Biochemist: The target is a bacterial DUF1971 domain-containing protein: MQHGTLPEGLEFQRATDEFTATSVPEGLRRAHRVAPGVWGLLKLHAGTLRFVWEDDPDAPVELAAGDSVVIEPDRRHHVEPGDDARFQIEFHR

The starting nanobody, numbered sequentially along its chain, is: EVQLVESGGGLVQPGRSLTLSCAASGFTFSGAEMGWYRQAPGKQRELVAAIDDFMASYIDSVRGRFTISRDNAKNSIYLQMNSLRPEDTALYYCARSESLNDYFGEMKYWGQGTQVTVSS

Structural biologist: Every structure and binding effect we discuss is computed, not measured.

Biochemist: The binder's Met55, in CDR2, rests against target Thr16, Leu28, His32 and Phe91. How do you rate Met55→Trp: better binder, worse binder, or equivalent?

Structural biologist: A far worse binder, by prediction. No reliable bound arrangement emerges. The large indole probably cannot fit the mostly hydrophobic pocket that flexible methionine occupies.

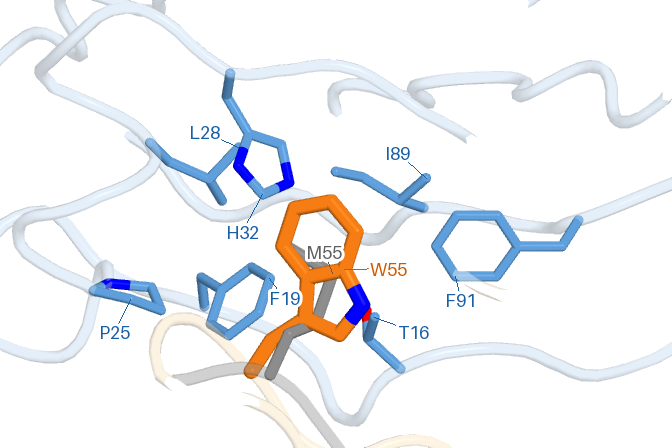
Met55→Trp near target Thr16, Leu28, His32 and Phe91, with the old side chain gray, the new one orange and target residues blue. These views use one predicted model apiece and draw its polar contacts as dashes; the description keeps to bonds found in a majority of the models.

Biochemist: Met55→Phe puts a smaller ring among those same neighbors. Is it true, as my colleague thinks, that this mutant binds more poorly than the starting design?

Structural biologist: Yes, it is predicted to bind far more poorly, again without a convincing placement. Even a single aromatic ring seems too bulky or rigid here.

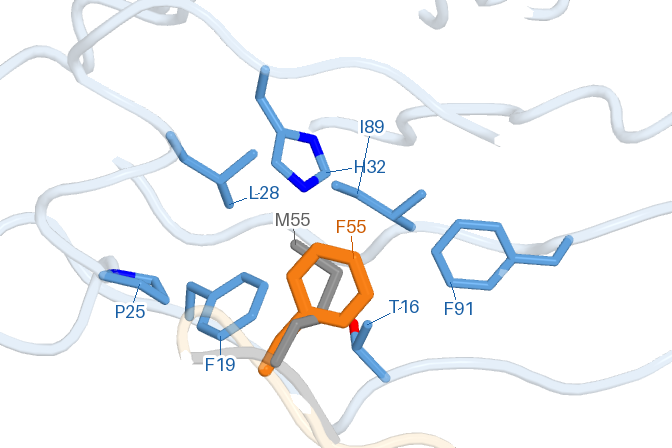
Met55→Phe among target Thr16, Leu28, His32 and Phe91.

Biochemist: In CDR3, Phe104 contacts target Gln13, Arg14, Val38, Phe91 and Arg93, with a backbone hydrogen bond to Arg93. Suppose I say Phe104→Gly would impair recognition. True?

Structural biologist: Not true; predicted recognition improves. Glycine only grazes target Arg14, Ala35, Val38 and Arg93, but binder Asp52 gains a hydrogen bond to target His32, and binder Tyr103 pairs backbones with target Arg33. Less bulk and more flexibility may let the loop settle better. This mutant becomes the template, the design on which further swaps are made.

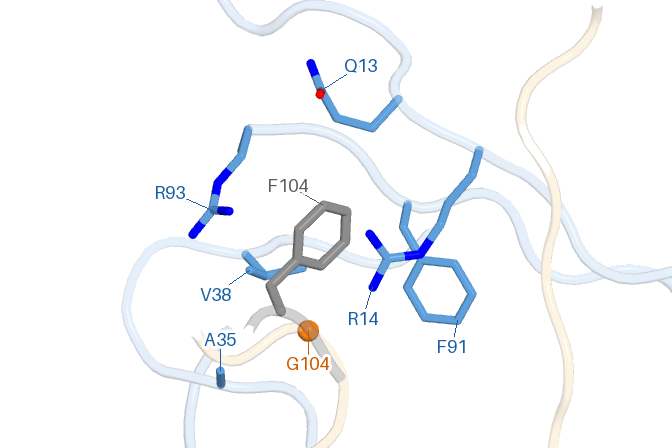
Phe104→Gly beside target Gln13, Arg14, Val38, Phe91 and Arg93.

Biochemist: Nearby, the binder's Asp102 forms a salt bridge with target Arg33 and touches Ala35. Does Asp102→Val strengthen binding?

Structural biologist: No, modelled binding gets weaker. Valine lies against both target residues but carries no charge, and that packing apparently cannot replace the salt bridge.

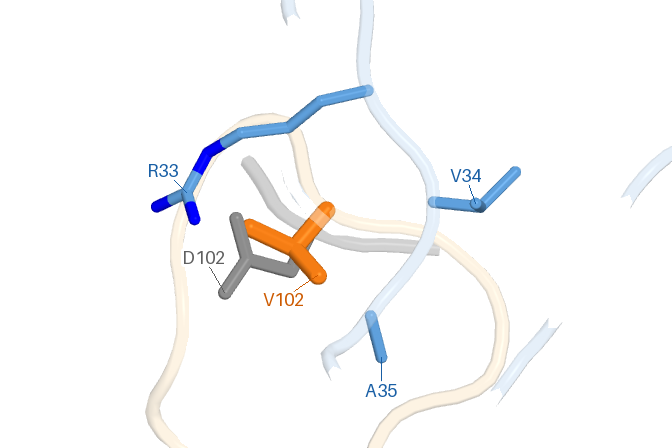
Asp102→Val alongside target Arg33, Val34 and Ala35.

Biochemist: Glu106, also in CDR3, has no consistent partner on the target. Does Glu106→Asp weaken or strengthen binding?

Structural biologist: It strengthens predicted binding. Asp106 forms a salt bridge with target Arg93, probably because the shorter side chain positions the same charge better. Meanwhile, target Arg33 gains a backbone hydrogen bond with binder Asn101 and loses its salt bridge with binder Asp102. The template now carries Phe104→Gly + Glu106→Asp.

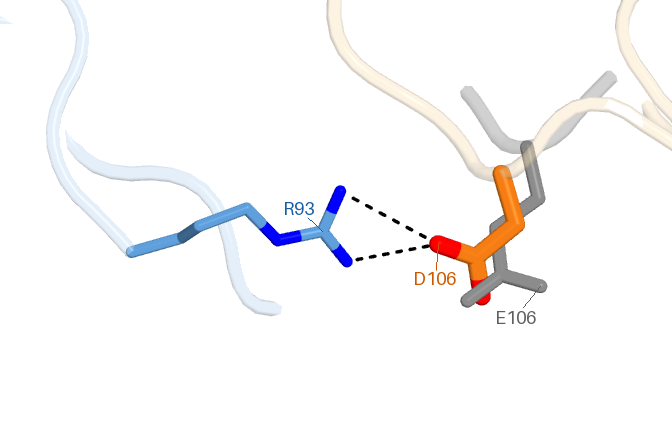
Glu106→Asp with target Arg93.

Biochemist: Tyr103 in that loop leans on target His32 and Phe91, and its backbone hydrogen-bonds to those of Arg33 and Ala35. Does Tyr103→Leu strengthen or weaken the complex?

Structural biologist: It weakens the modelled complex. Leucine keeps those contacts except the bond to target Arg33, which also loses its bond with binder Asn101. Binder Met55 parts from target His32, although binder Ala50 now meets target Arg14. The aromatic ring may hold the loop in register for backbone pairing.

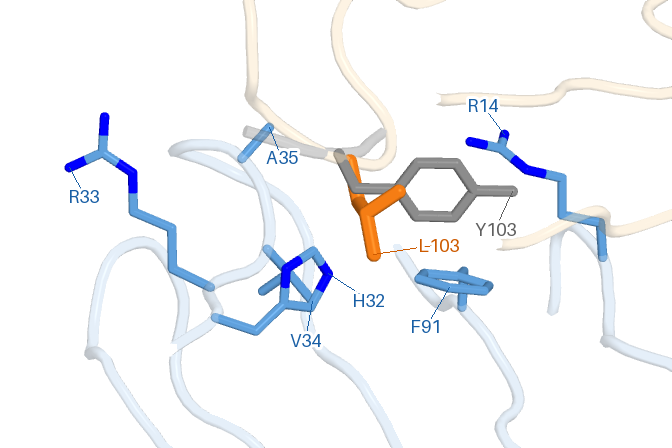
Tyr103→Leu near target His32, Arg33, Ala35 and Phe91.

Biochemist: Back to the binder's Asp106, paired with target Arg93. Evaluate Asp106→Trp: better binder, worse, or equivalent?

Structural biologist: A worse binder, as computed. Tryptophan merely brushes that arginine. Binder Ala50 gains contact with target Arg14, but binder Asn101 and Tyr103 lose their backbone bonds to target Arg33, suggesting that the salt bridge helps steady the whole loop.

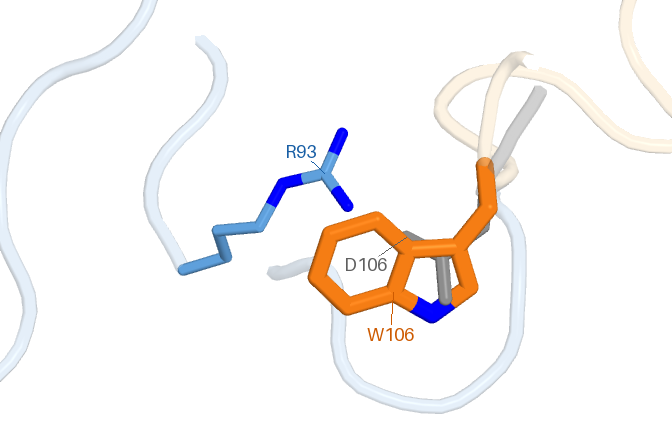
Asp106→Trp with target Arg93.

Biochemist: In the template, Met55 touches target Thr16, Phe19, Leu28, His32 and Phe91. My colleague thinks the Met55→Leu mutant binds more poorly. What is your opinion?

Structural biologist: No, it is predicted to bind more strongly. Leucine keeps all those neighbors except His32. It is less floppy than methionine and smaller than the aromatics, so it plausibly fills the pocket without crowding it. Leu55 joins the template.

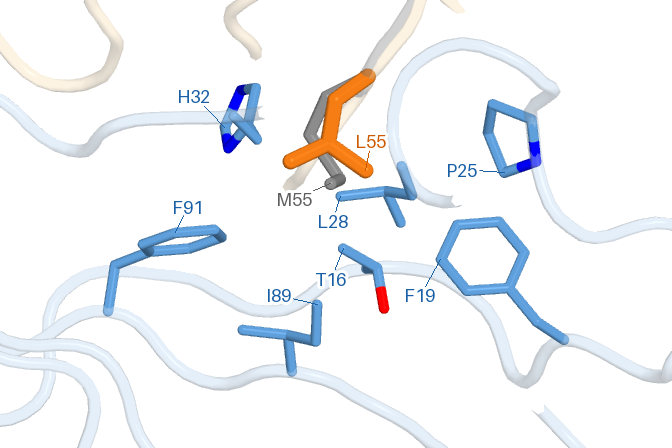
Met55→Leu among target Thr16, Phe19, Leu28, His32 and Phe91.

Biochemist: Ser57 in CDR2 hydrogen-bonds to target Arg14 and nestles against it, Ala15, Thr16 and Phe91. Ser57→Phe would impair recognition: true?

Structural biologist: True, predicted recognition is severely impaired, and no trustworthy complex results. A phenyl ring cannot supply serine's hydrogen bond and probably has no room in so snug a site.

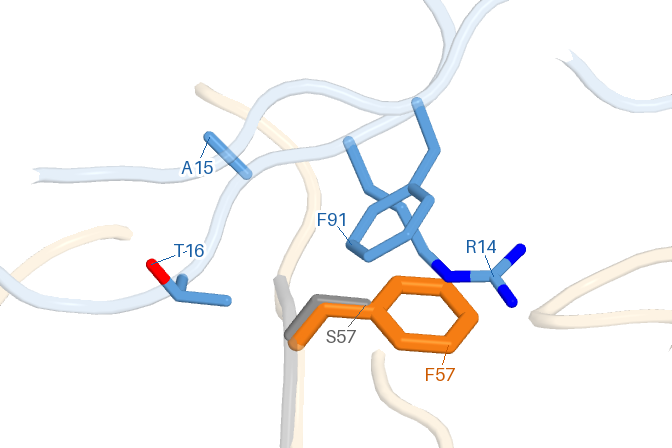
Ser57→Phe laid onto the template's pose, with target Arg14, Ala15, Thr16 and Phe91.

Biochemist: Ser57→Arg offers those same target residues a polar side chain. Does it strengthen binding?

Structural biologist: No, computed binding gets far weaker, with the binder's position left uncertain. Arginine's length is a likely problem, and its positive charge would sit close to target Arg14.

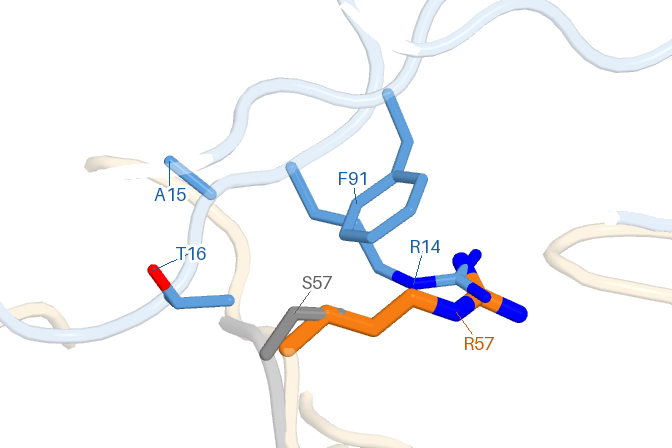
Ser57→Arg overlaid on the template's pose, beside target Arg14, Ala15, Thr16 and Phe91.

Biochemist: Asn101 in CDR3 has a backbone hydrogen bond with target Arg33. Does Asn101→Thr weaken or strengthen binding?

Structural biologist: It weakens it, according to the prediction. Threonine also hydrogen-bonds to that arginine, and binder Asp102 regains its salt bridge there. However, Asp102 now lies near target Asp74, and repulsion between the two acids may outweigh the gain.

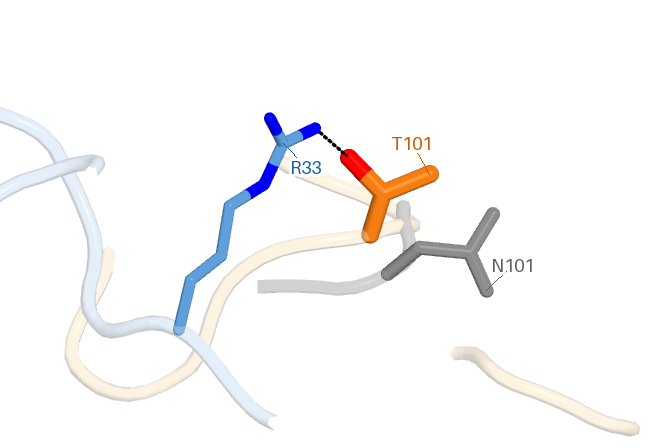
Asn101→Thr with target Arg33.

Biochemist: Ala56 in CDR2 makes only glancing contact with target Thr16. Does Ala56→Leu strengthen or weaken the complex?

Structural biologist: It greatly weakens the predicted complex, leaving no dependable binding geometry. Alanine's slight contact doesn't explain that. Perhaps a small residue preserves the loop's shape between binder Leu55 and Ser57.

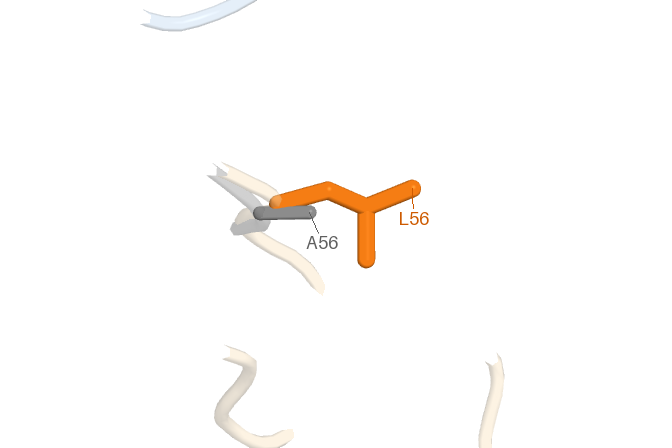
Ala56→Leu, with no target residue near enough to be drawn.

Biochemist: Phe54, in the same loop, lies across target Pro25, Gly27, Leu28 and His32. Is the Phe54→Ser mutant a better binder, a worse one, or equivalent?

Structural biologist: Far worse, by prediction. Serine reaches only target Gly27. Binder Leu55 trades target Thr16 for His32, while binder Tyr103 loses touch with that histidine. This patch probably needs a broad nonpolar face, which a small hydroxyl side chain cannot offer.

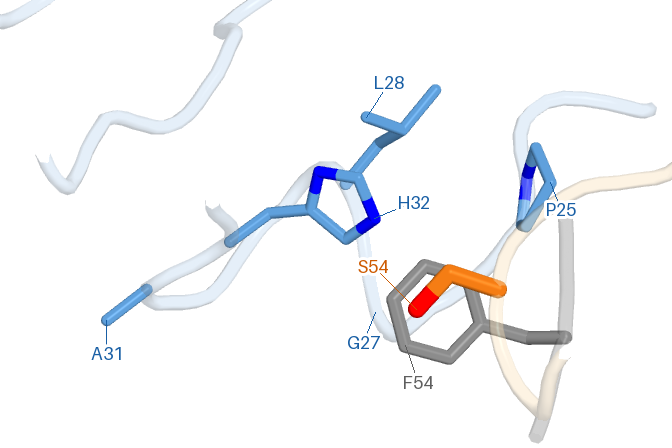
Phe54→Ser near target Pro25, Gly27, Leu28 and His32.

Biochemist: Asp106→Ser puts a small neutral residue where the binder pairs with target Arg93. Is my colleague right that it binds more poorly than the template?

Structural biologist: Yes, expected binding is far poorer. Serine finds no lasting partner, the binder shifts on the target, and binder Tyr103 loses its backbone bond to target Arg33. With glutamate and tryptophan also trailing aspartate, both charge and reach appear to matter.

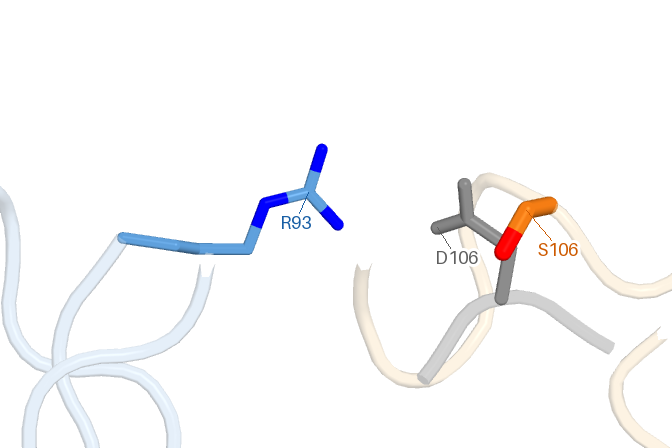
Asp106→Ser with target Arg93.

Biochemist: Ala50 in CDR2 hardly reaches target Arg14. Take the statement that Ala50→Gln would impair recognition. True?

Structural biologist: True, modelled recognition is impaired. Glutamine presses against that arginine and hydrogen-bonds to it, but Glu33 in the binder's CDR1 loses its salt bridge there, probably a poor exchange. Backbone bonds from binder Asn101 to target Arg33 and binder Gly104 to target Arg93 also go, though binder Asp102 recovers its salt bridge with target Arg33.

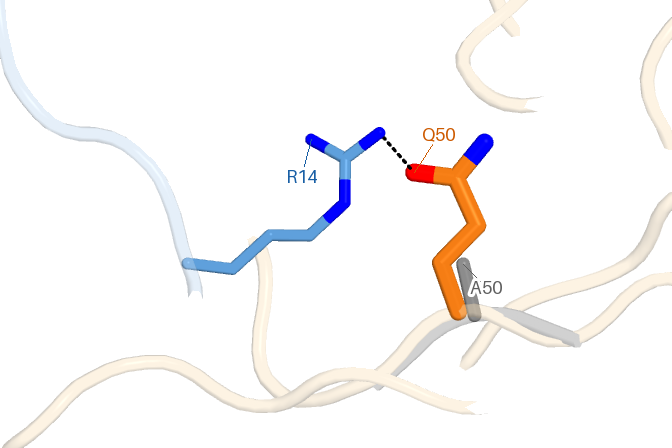
Ala50→Gln with target Arg14.

Biochemist: Return to binder Ser57, hydrogen-bonded to target Arg14 and tucked against Ala15, Thr16 and Phe91. Does Ser57→Asp strengthen binding?

Structural biologist: No, predicted binding gets much weaker, and no clear docking arrangement appears. Despite the nearby arginine, burying a carboxylate may cost too much. Aromatic, basic and acidic replacements are all larger than serine, which points to a size limit.

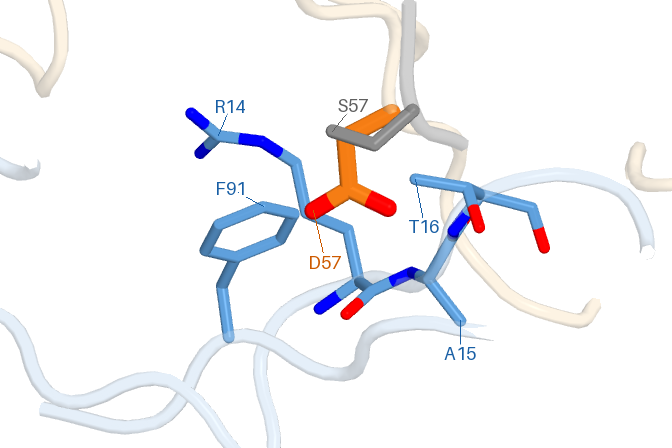
Ser57→Asp placed on the template's pose, with target Arg14, Ala15, Thr16 and Phe91.

Biochemist: Next door, binder Tyr58 shares a backbone-to-backbone hydrogen bond with target Ala15. Does Tyr58→Ile weaken or strengthen binding?

Structural biologist: It sharply weakens computed binding, and the mutant cannot be placed with confidence. The contact alone doesn't explain this, since isoleucine has the same backbone groups. Its branched side chain might disturb the local structure that presents them.

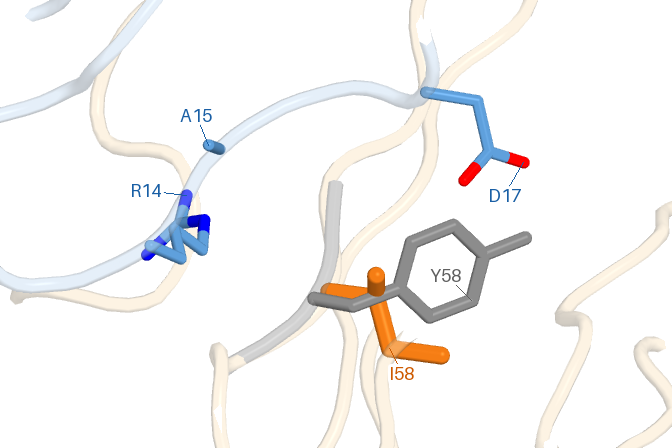
Tyr58→Ile superimposed on the template's pose, near target Arg14, Ala15 and Asp17.

Biochemist: The template's Gly104 has a backbone hydrogen bond to target Arg93. Does Gly104→Leu strengthen or weaken the complex?

Structural biologist: It weakens the predicted complex. Leucine makes no persistent target contact. Binder Asp102 lets go of target Ala35, and binder Tyr103 loses target His32 and its backbone bond to Arg33. New contacts from binder Ala50 to target Arg14 and binder Leu55 to target His32 apparently don't compensate. As with phenylalanine, the side chain seems to hinder the loop's seating.

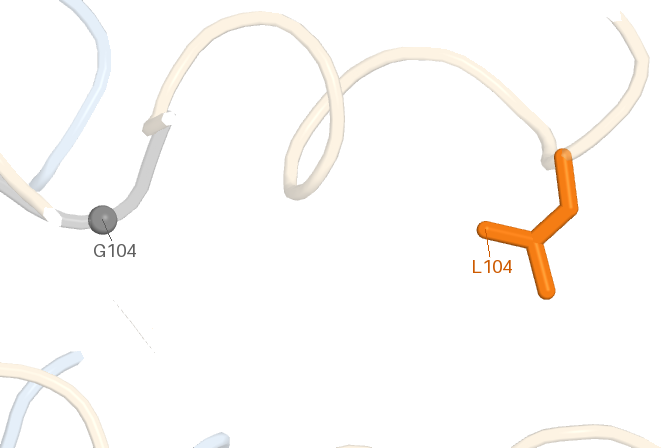
Gly104→Leu with the template laid onto the mutant's pose and no target residue close enough to be drawn.

Biochemist: Which design comes out best overall?

Structural biologist: The one carrying Met55→Leu + Phe104→Gly + Glu106→Asp. It is predicted to bind far better than the starting design, with a confidently modelled interface. Its sequence is: EVQLVESGGGLVQPGRSLTLSCAASGFTFSGAEMGWYRQAPGKQRELVAAIDDFLASYIDSVRGRFTISRDNAKNSIYLQMNSLRPEDTALYYCARSESLNDYGGDMKYWGQGTQVTVSS

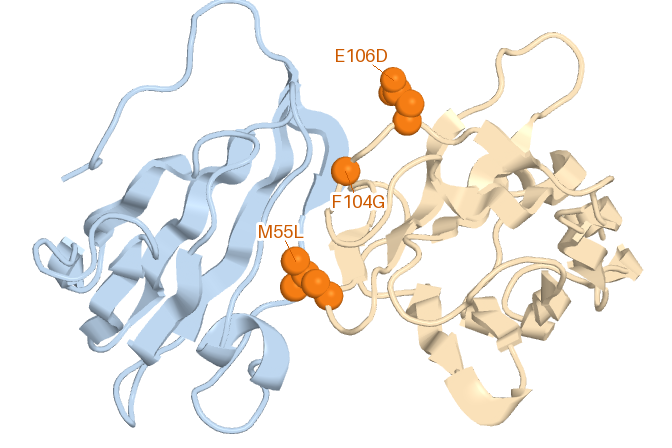
The whole final complex, with the target pale blue, the binder pale orange and side chains that differ from the start as orange spheres.

Biochemist: So what does this target want from a binder?

Structural biologist: In CDR2, the predictions favor closely matched shapes: a broad ring at 54 over target Pro25 and Leu28, leucine at 55 against target Phe19 and Phe91, small residues at 56 and 57, and tyrosine at 58, pairing backbones with target Ala15. A small residue at 50 appears to leave target Arg14 free for its salt bridge with binder Glu33.

In CDR3, they favor a loop that lies along the backbone of target Arg33 and Ala35, with asparagine at 101, aspartate at 102, an aromatic ring at 103, glycine at 104, and a short acid at 106 facing target Arg93.

They argue against aromatics at binder position 55, added bulk at 50, 56, 57 or 104, removing the rings at 54, 58 or 103, and neutralizing 102 or 106. They also favor judging a swap by the whole interface, since a side chain can gain contacts of its own while its neighbors lose theirs.